Interviewer: The target is UDP-N-acetylglucosamine pyrophosphorylase from the Terrabacteria group, possibly a single domain of it: MHIGNFVEIKKSRLGRETKVGHFSYLGDATIGRNVNIGAGTITCNYDGVQKHPTFIGDDAFIGSDSMLIAPVRIGARAITGAGSVVNHDVPPDMLAVGAPARLRAKKR

The starting binder is a nanobody: QVQLQESGGGLVQAGGSLRLSCAAAGRTSSIHAVGWFRQAPGKEREFVGTMEWSDGSTYYADSVKGRFIISRDNAKNTVYLQMNSLKPEDTAVYYCAALVRGPGGEGMAKYWGQGTQVTVSS

The two are predicted to dock like this:
């Protein structure tokens, strides 16, 4: 497991071989194995009243500068595009791109 | 809750220096860190360096280490990026970003500035 510089991790679990990019915040997150968390990723886990969880499945790829709006589940092998604001669950093997993110089929 | 404005970009010859400023306004007492990023045409935005607000600790991407220096002026809520020994490869729009703790210390939000263009000519 490789954690980049200036990363804050609170009340979270990360599986083996998961990598976290610089300038990221992971709060109330459960993250599987072999996940890539791109630089500048924020789990938006607090809505002003209470905290909400984020779940990221094995082998997922979270693009740089992703904003993950909790509560949210990102399925195994799913991809978020760089700069995406993910405010809905992403099924396994799918791509979510944009602000707000829309689902797309992954390329072969 | 936090507004950021970059300034100081421009055209400079290779080997030259330039200092960028990032002025912060709003809930500046809740800033956790300020970072610098850059984006060249056709490329993804890349991390340049960051400063932790509490103790002033800095970290830099390998591509700029030893050439770029982050500092701040606490009295003005301003962070600087001193860029020395500039190369054409440093040509990009430079953005500052702030990580800001939510009310009561809960959560984290990220705010971006508008960007400032740096062009390094051979």
């Amino acid at each position: 497991m490789h954690i980049g510089n200036f990363v804050e991790i609170k009340k979270s679990r990360l599986g083996r071989e998961t990598k976290v990019g610089h300038f990221s915040y992971l709060g109330d997150a459960t993250i599987g194995r072999n996940v890539n968390i791109g630089a500048g990723t924020i789990t938006c886990n607090y809505d002003g009243v209470q905290k909400h969880p984020t779940f990221i499945g094995d082998d997922a790829f979270i693009g740089s500068d992703s904003m993950l709006i909790a509560p949210v589940r990102i399925g195994a092998r799913a991809i978020t595009g760089a700069g995406s604001v993910v405010n809905h669950d992403v099924p396994p093997d799918m791509l979510a791109v944009g602000a707000p993110a829309r689902l797309r089929a992954k390329k072969r | 809750q936090v507004q950021l404005q970059e300034s100081g970009g421009g055209l400079v010859q290779a080997g030259g220096s330039l200092r960028l400023s990032c002025a912060a306004a709003g809930r500046t007492s809740s800033i956790h860190a300020v970072g610098w990023f850059r984006q060249a045409p056709g490329k993804e935005r890349e991390f340049v360096g960051t400063m932790e607000w509490s103790d002033g600790s800095t970290y830099y991407a390998d591509s700029v280490k030893g050439r770029f220096i982050i500092s701040r002026d606490n009295a003005k809520n301003t962070v600087y990026l001193q860029m020395n020994s500039l190369k054409p490869e440093d040509t990009a729009v430079y953005y500052c970003a702030a990580l800001v703790r939510g009310p009561g210390g809960e959560g984290m939000a990220k705010y971006w500035g508008q960007g400032t263009q740096v062009t390094v000519s051979s």

Where do they meet?

Designer: Around target Phe6 and Phe23, an aromatic patch covered by the nanobody's framework and CDR loops. CDR3 also reaches the target's charged Glu8, Lys51 and Asp65. Numbering is sequential along each chain, not an antibody scheme. Every structure and binding effect here is computed, not measured. Each design mutates the parent, meaning the best design so far.

Interviewer: In CDR2, Thr50 touches target Phe6 and Phe23, while Ser57 has no steady partner. CDR3's Gly105 grazes target Lys10. Does p.Thr50Ala + p.Ser57Tyr + p.Gly105Asp hold the target more tightly?

Designer: The prediction is yes, so it becomes the parent. Ala50 keeps both contacts, Tyr57 meets target Phe6 and hydrogen-bonds to Asn5, and Asp105 makes a backbone hydrogen bond with Lys10. Extra aromatic packing may help, though no mutation is isolated.

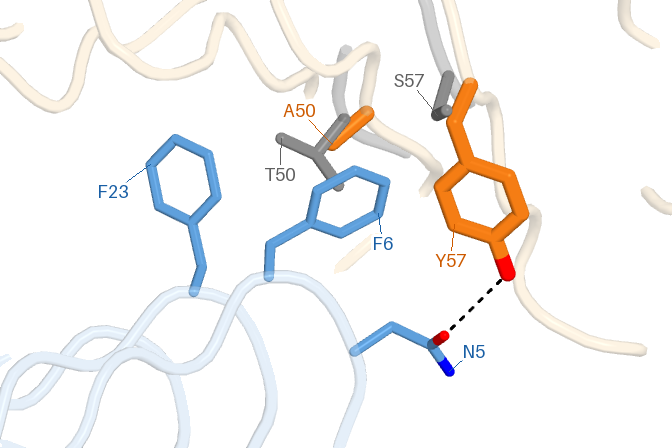
Binder p.Thr50Ala + p.Ser57Tyr by target Asn5, Phe6 and Phe23, with old side chains gray, new ones orange and target residues blue. These views use one predicted model apiece and draw its polar contacts as dashes; the text follows the consensus of the predictions, so the two can differ.

Interviewer: CDR3's Gly102 has no steady target contact. Does p.Gly102Val weaken or strengthen the association?

Designer: Neither, as modelled, so the parent stays. The pose changes, but valine finds no lasting partner either.

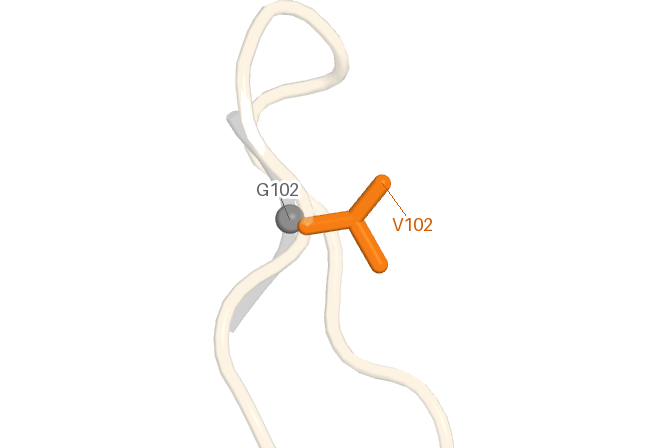
Binder p.Gly102Val, with the parent laid onto the new pose.

Interviewer: Binder Asp105 bonds to target Lys10, Glu106 meets target Tyr46 and Lys51, and Gly107 skims target Tyr25, Asn45 and Tyr46. My budget only covers improvements. Does p.Asp105Thr + p.Glu106Leu + p.Gly107Arg qualify?

Designer: It doesn't; predicted binding falls sharply. No reliable pose emerges, but removing two acids and adding arginine near target lysines is plausibly unfavorable.

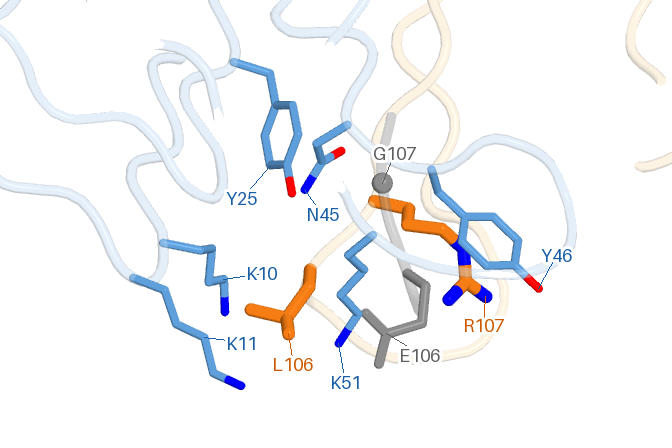
Binder p.Glu106Leu + p.Gly107Arg by target Lys10, Tyr25, Tyr46 and Lys51.

Interviewer: In CDR3, Met108 rests on target Tyr25 and Ala109 has no steady partner. Does p.Met108Leu + p.Ala109Gln grip more tightly?

Designer: Seemingly yes, by prediction, and both carry forward. Leu108 contacts target Glu8 as well as Tyr25, while Gln109 stays unengaged. Framework Phe37 gains target Ala39 and Gly40, so the binder may seat better overall.

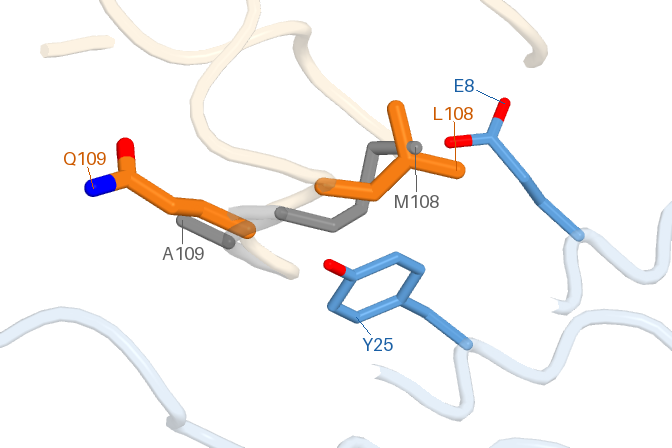
Binder p.Met108Leu + p.Ala109Gln by target Glu8 and Tyr25.

Interviewer: CDR2's Glu52 lies against target Phe6; Glu106 touches target Tyr46 and pairs with Lys51. Does p.Glu52Tyr + p.Glu106Asp weaken or strengthen the association?

Designer: It strengthens it in the model, making a new parent. Tyr52 keeps the Phe6 contact and Asp106 the salt bridge. A ring probably suits phenylalanine better than an acid does, but either mutation could contribute.

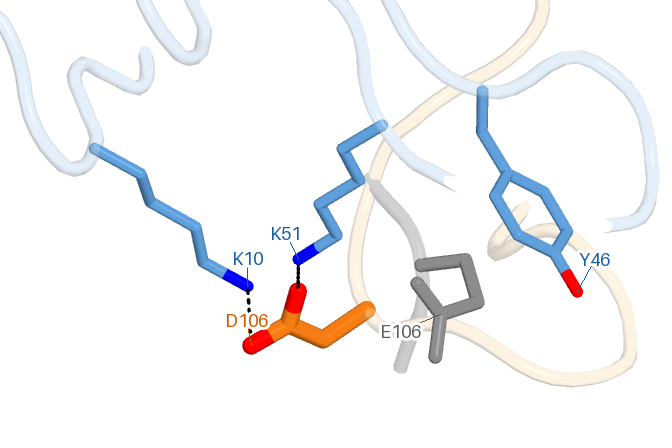
Binder p.Glu106Asp by target Lys10, Tyr46 and Lys51.

Interviewer: Binder Gly102 still lacks a partner. Does p.Gly102Val earn a place in my budget on this parent?

Designer: It does; predicted binding rises, and valine is kept. It now lies against target Tyr46, while binder Asp105 gains a salt bridge to target Lys51. The intervening mutations may position the loop so that this once neutral, nonpolar side chain reaches the ring.

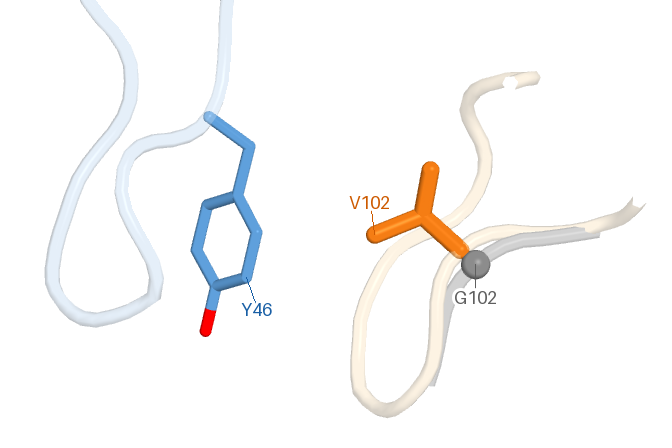
Binder p.Gly102Val by target Tyr46.

Interviewer: In CDR3, Ala98 grazes target Phe23 and Leu99 presses against it. Does p.Ala98Phe + p.Leu99Gln hold on more tightly?

Designer: Seemingly not; its predicted grip loosens greatly. Phe98 finds no steady contact, while Gln99 touches Phe23 and hydrogen-bonds to its backbone. Burying a polar amide may cost more than that bond repays, or the bulky Phe98 may disturb the loop.

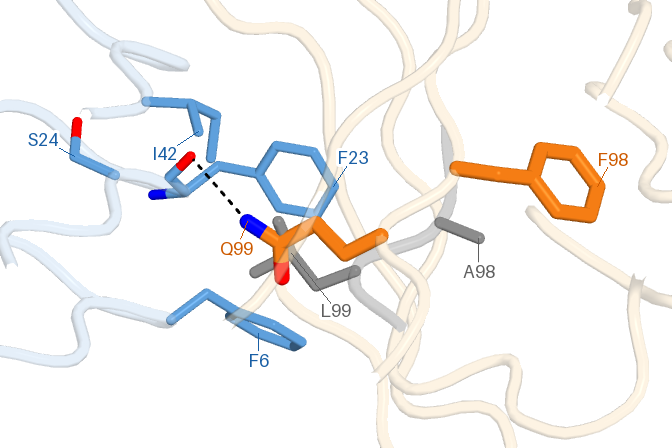
Binder p.Ala98Phe + p.Leu99Gln by target Phe6, Phe23 and Ile42.

Interviewer: CDR1's Ala33 skims target Phe6 and Phe23. In CDR3, Arg101 pairs with target Glu8 and Gly104 grazes target Tyr46. Does p.Ala33Tyr + p.Arg101Tyr + p.Gly104His weaken or strengthen binding?

Designer: It weakens predicted binding severely. Tyr33 contacts both rings and hydrogen-bonds to Glu8, but Tyr101 disengages and His104 adds little. Losing arginine's salt bridge, along with one from binder Asp106 to target Lys10, may outweigh the gains.

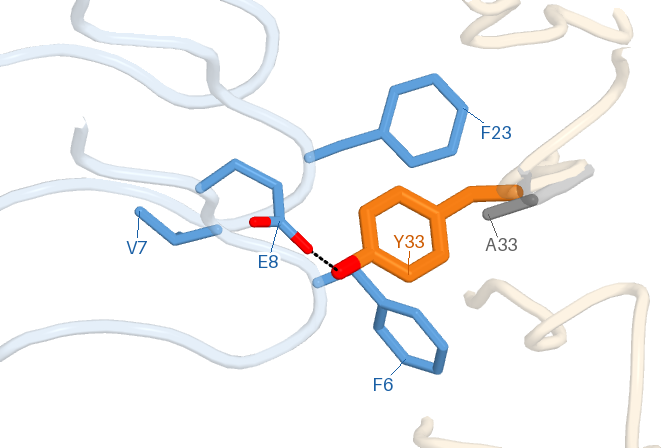
Binder p.Ala33Tyr by target Phe6, Glu8 and Phe23.

Interviewer: CDR1's His32 now only brushes target Glu8. In CDR3, Ala97 touches target Phe23, and Asp105 meets target Tyr46 and Lys51. Does p.His32Asn + p.Ala97Gly + p.Asp105Ser qualify for funding?

Designer: It qualifies; computed binding goes up, and this becomes the parent. Asn32 and Gly97 make only glancing contacts, and Ser105 stays on Tyr46, trading the Lys51 salt bridge for a backbone hydrogen bond. These contacts don't explain the gain.

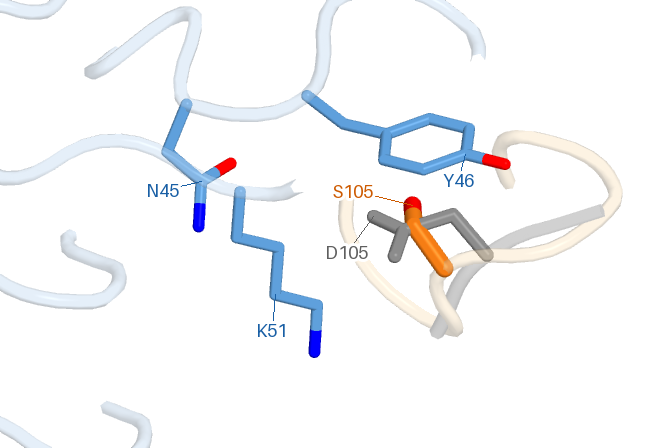
Binder p.Asp105Ser by target Asn45, Tyr46 and Lys51.

Interviewer: CDR2's Tyr59 covers target Asn5, Phe6 and His22, and binder Gly104 skims target Tyr46. Does p.Tyr59Thr + p.Gly104Ile tighten the hold?

Designer: No, the modelled hold is far looser. Ile104 reaches Tyr46, but Thr59 loses His22 and binder Tyr57 leaves Phe6. Threonine is probably too small to replace the ring.

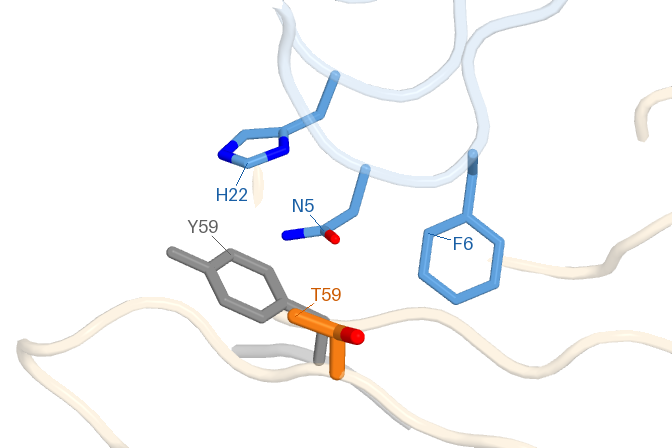
Binder p.Tyr59Thr by target Asn5, Phe6 and His22.

Interviewer: Binder Asp106 forms salt bridges with target Lys10 and Lys51, and Gly107 grazes target Tyr25. Does p.Asp106Ser + p.Gly107Glu weaken or strengthen the association?

Designer: It is predicted to weaken it greatly. Ser106 keeps only a backbone hydrogen bond to Lys10. Glu107 pairs with Lys51 but sits near target Asp28, so moving the acid may exchange a double attraction for partial repulsion.

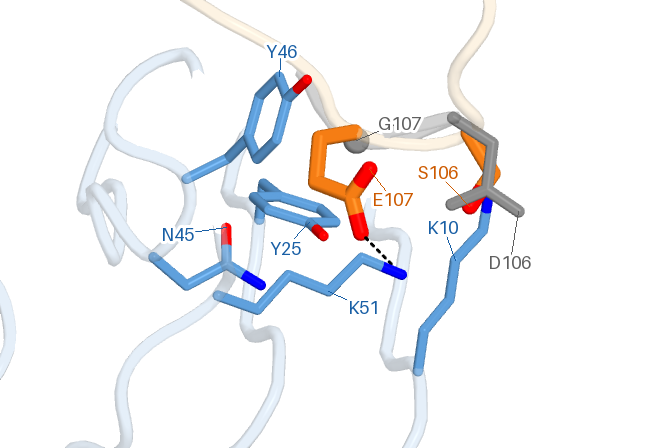
Binder p.Asp106Ser + p.Gly107Glu by target Lys10, Tyr25 and Lys51.

Interviewer: CDR3's Lys110 hydrogen-bonds to the target's Gly40 backbone, lies along Ile42 and pairs with Asp65. Is p.Lys110Gly worth my budget?

Designer: It isn't; expected binding drops steeply. Glycine merely brushes target Ile42 and Met67. This lone mutation shows the lysine matters in the model, probably through both its nonpolar stem and its charged tip.

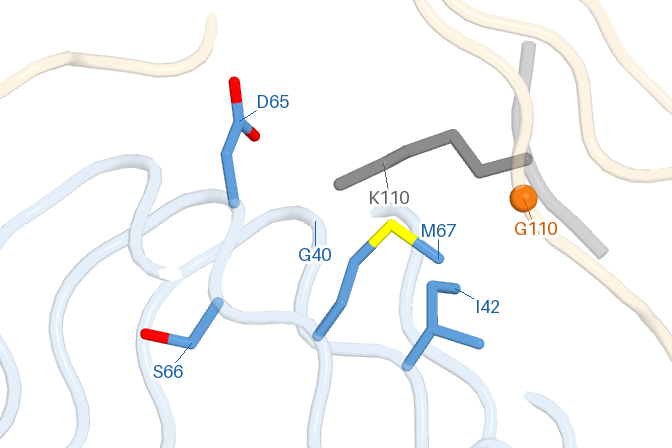
Binder p.Lys110Gly by target Gly40, Ile42, Asp65 and Met67.

Interviewer: Binder Leu99 sits on target Phe23, and Leu108 on target Glu8 and Tyr25. Does p.Leu99Val + p.Leu108Ile hold on more tightly?

Designer: Seemingly not; the computed grip is much weaker. There is no trustworthy pose to explain it, though both replacements branch nearer the backbone and could reshape the loop.

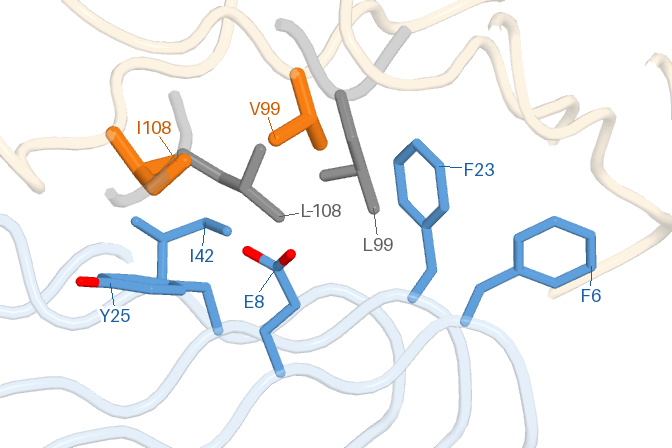
Binder p.Leu99Val + p.Leu108Ile by target Glu8, Phe23 and Tyr25.

Interviewer: CDR1's Val34 hardly reaches target Phe23. Does p.Val34Arg weaken or strengthen binding?

Designer: Neither, by prediction, so valine stays. Arginine's contact is equally faint, suggesting this side chain contributes little to the interface.

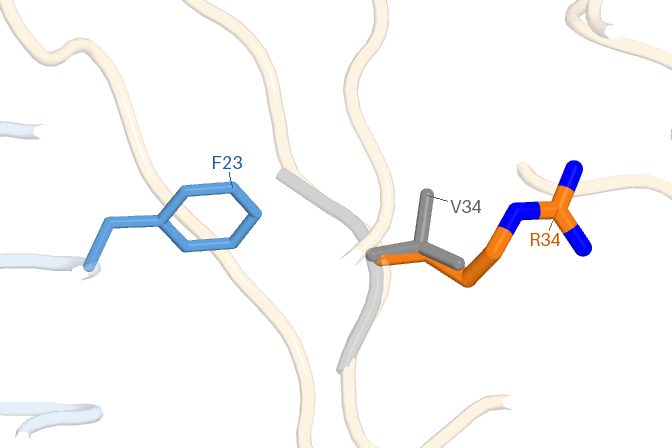
Binder p.Val34Arg by target Phe23.

Interviewer: Binder Ala50 touches target Phe6 and Phe23, Arg101 pairs with target Glu8, and Asp106 with target Lys10 and Lys51. Does p.Ala50Tyr + p.Arg101Tyr + p.Asp106Phe merit the expense?

Designer: It doesn't; predicted binding plunges, and the pose is uncertain. Crowding at position 50 and removing the charges behind those salt bridges are both plausible causes.

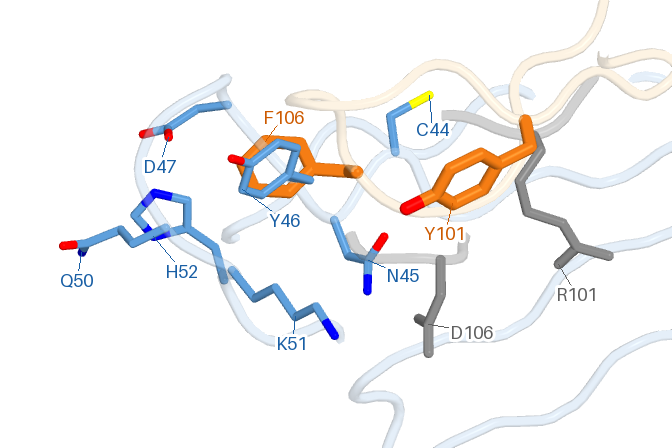
Binder p.Arg101Tyr + p.Asp106Phe, laid onto the parent's pose, by target Asn45, Tyr46 and Lys51.

Interviewer: Binder Tyr59 spans target Asn5, Phe6 and His22, while Gly107 skims target Tyr25. Does p.Tyr59Asp + p.Gly107Lys grip harder?

Designer: No, its modelled grip slackens greatly. Asp59 hydrogen-bonds to Asn5 but loses His22. Lys107 gains contacts, yet brings positive charge beside target Lys51. The missing ring, repulsion or both may be responsible.

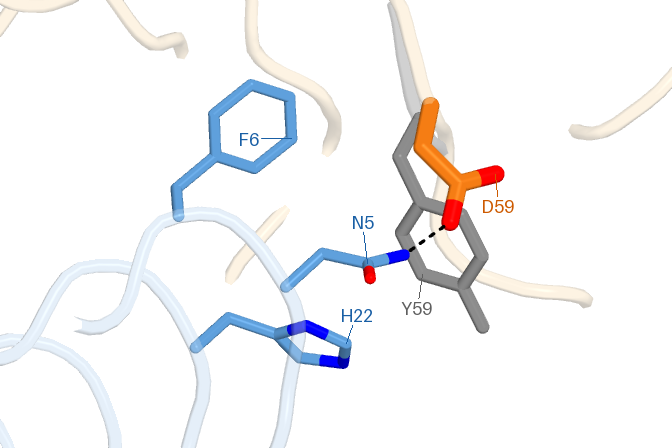
Binder p.Tyr59Asp by target Asn5, Phe6 and His22.

Interviewer: Binder Gly97 grazes target Phe23, and Leu108 meets target Glu8 and Tyr25. Does p.Gly97Ser + p.Leu108Tyr weaken or strengthen the association?

Designer: It weakens it sharply in the prediction. Both residues reach the same partners, but binder Arg101 loses its Glu8 salt bridge, and framework Glu44 and Arg45 lose hydrogen bonds to target Ser64. Added bulk may nudge the binder out of place.

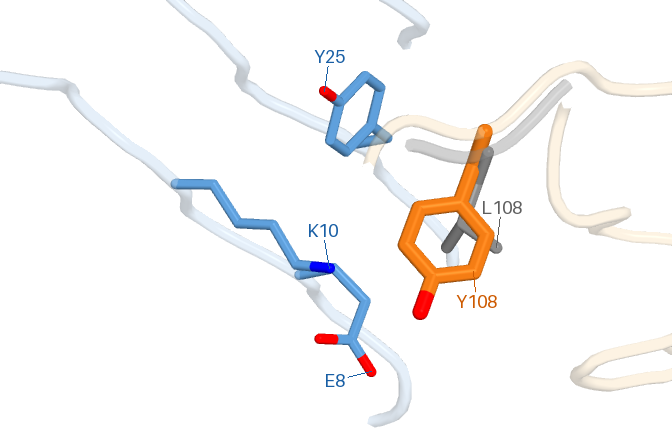
Binder p.Leu108Tyr by target Glu8, Lys10 and Tyr25.

Interviewer: Binder Ala50 nestles against target Phe6 and Phe23, and Gly107 brushes target Tyr25. Does p.Ala50Thr + p.Gly107Ser qualify for my budget?

Designer: It doesn't; computed binding goes far down. Thr50 keeps both contacts and Ser107 hydrogen-bonds to target Tyr25 and Asn45, but framework Phe47 loses both target phenylalanines. Threonine may crowd it away.

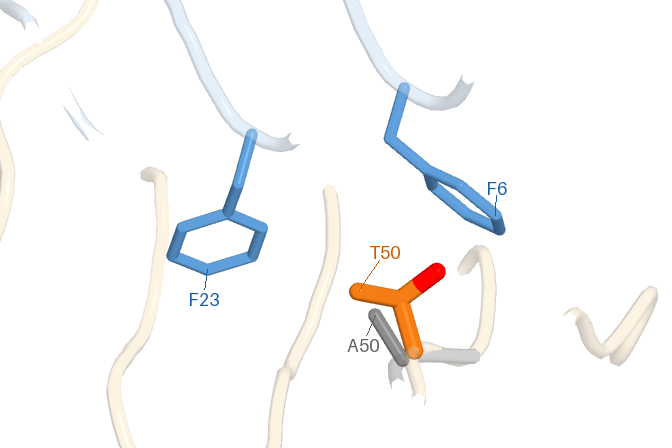
Binder p.Ala50Thr by target Phe6 and Phe23.

Interviewer: With binder Gly107 near target Tyr25, and Leu108 against that ring and Glu8, does p.Gly107Ser + p.Leu108Ile hold more tightly?

Designer: Seemingly not; the predicted grip stays similar, and the parent stands. Ser107 makes the same hydrogen bonds, while Ile108 keeps Tyr25 and loses Glu8. Since this pair is tolerated, Thr50 and Val99 are the likelier causes of their designs' losses, although context can matter.

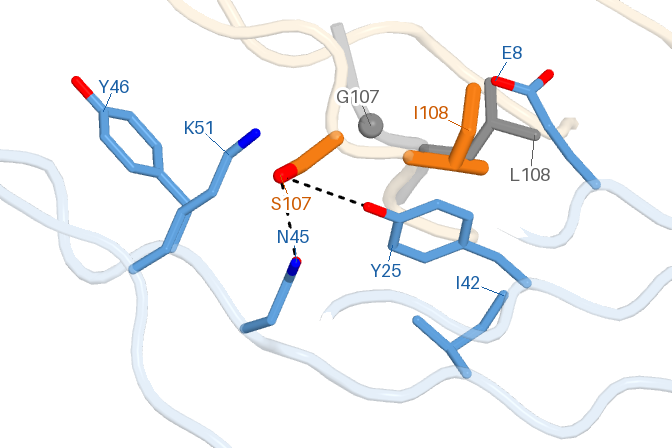
Binder p.Gly107Ser + p.Leu108Ile by target Glu8, Tyr25 and Asn45.

Interviewer: Which design is best overall?

Designer: The one carrying p.His32Asn + p.Thr50Ala + p.Glu52Tyr + p.Ser57Tyr + p.Ala97Gly + p.Gly102Val + p.Gly105Ser + p.Glu106Asp + p.Met108Leu + p.Ala109Gln. Its interface is confidently modelled, and it is predicted to bind far better than the start: QVQLQESGGGLVQAGGSLRLSCAAAGRTSSINAVGWFRQAPGKEREFVGAMYWSDGYTYYADSVKGRFIISRDNAKNTVYLQMNSLKPEDTAVYYCGALVRVPGSDGLQKYWGQGTQVTVSS

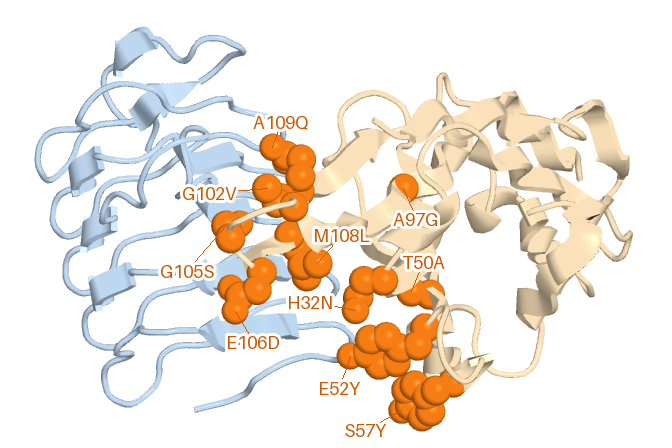
The final complex, with the target pale blue, the binder pale orange and side chains that differ from the start as orange spheres.

Interviewer: So what does this target want from a binder?

Designer: The predictions favor aromatic and nonpolar cover for target Phe6 and Phe23, supplied by binder Phe37, Phe47, Tyr52, Tyr57, Tyr59 and Leu99, with a small alanine at 50. Moderate nonpolar side chains suit the target's tyrosines: binder Val102 on Tyr46 and Leu108 on Tyr25. Around these, they favor matched charges, with binder Arg101 facing target Glu8, Asp106 between target Lys10 and Lys51, and Lys110 reaching target Asp65.

They disfavor removing the Lys110 side chain. Less certainly, since the mutations come in groups, they argue against losing the other salt bridges or the ring at binder position 59, replacing Leu99, putting a charge at 107, or adding bulk at 50, 97 or 108. New contacts elsewhere are not expected to make up for disturbing these anchors.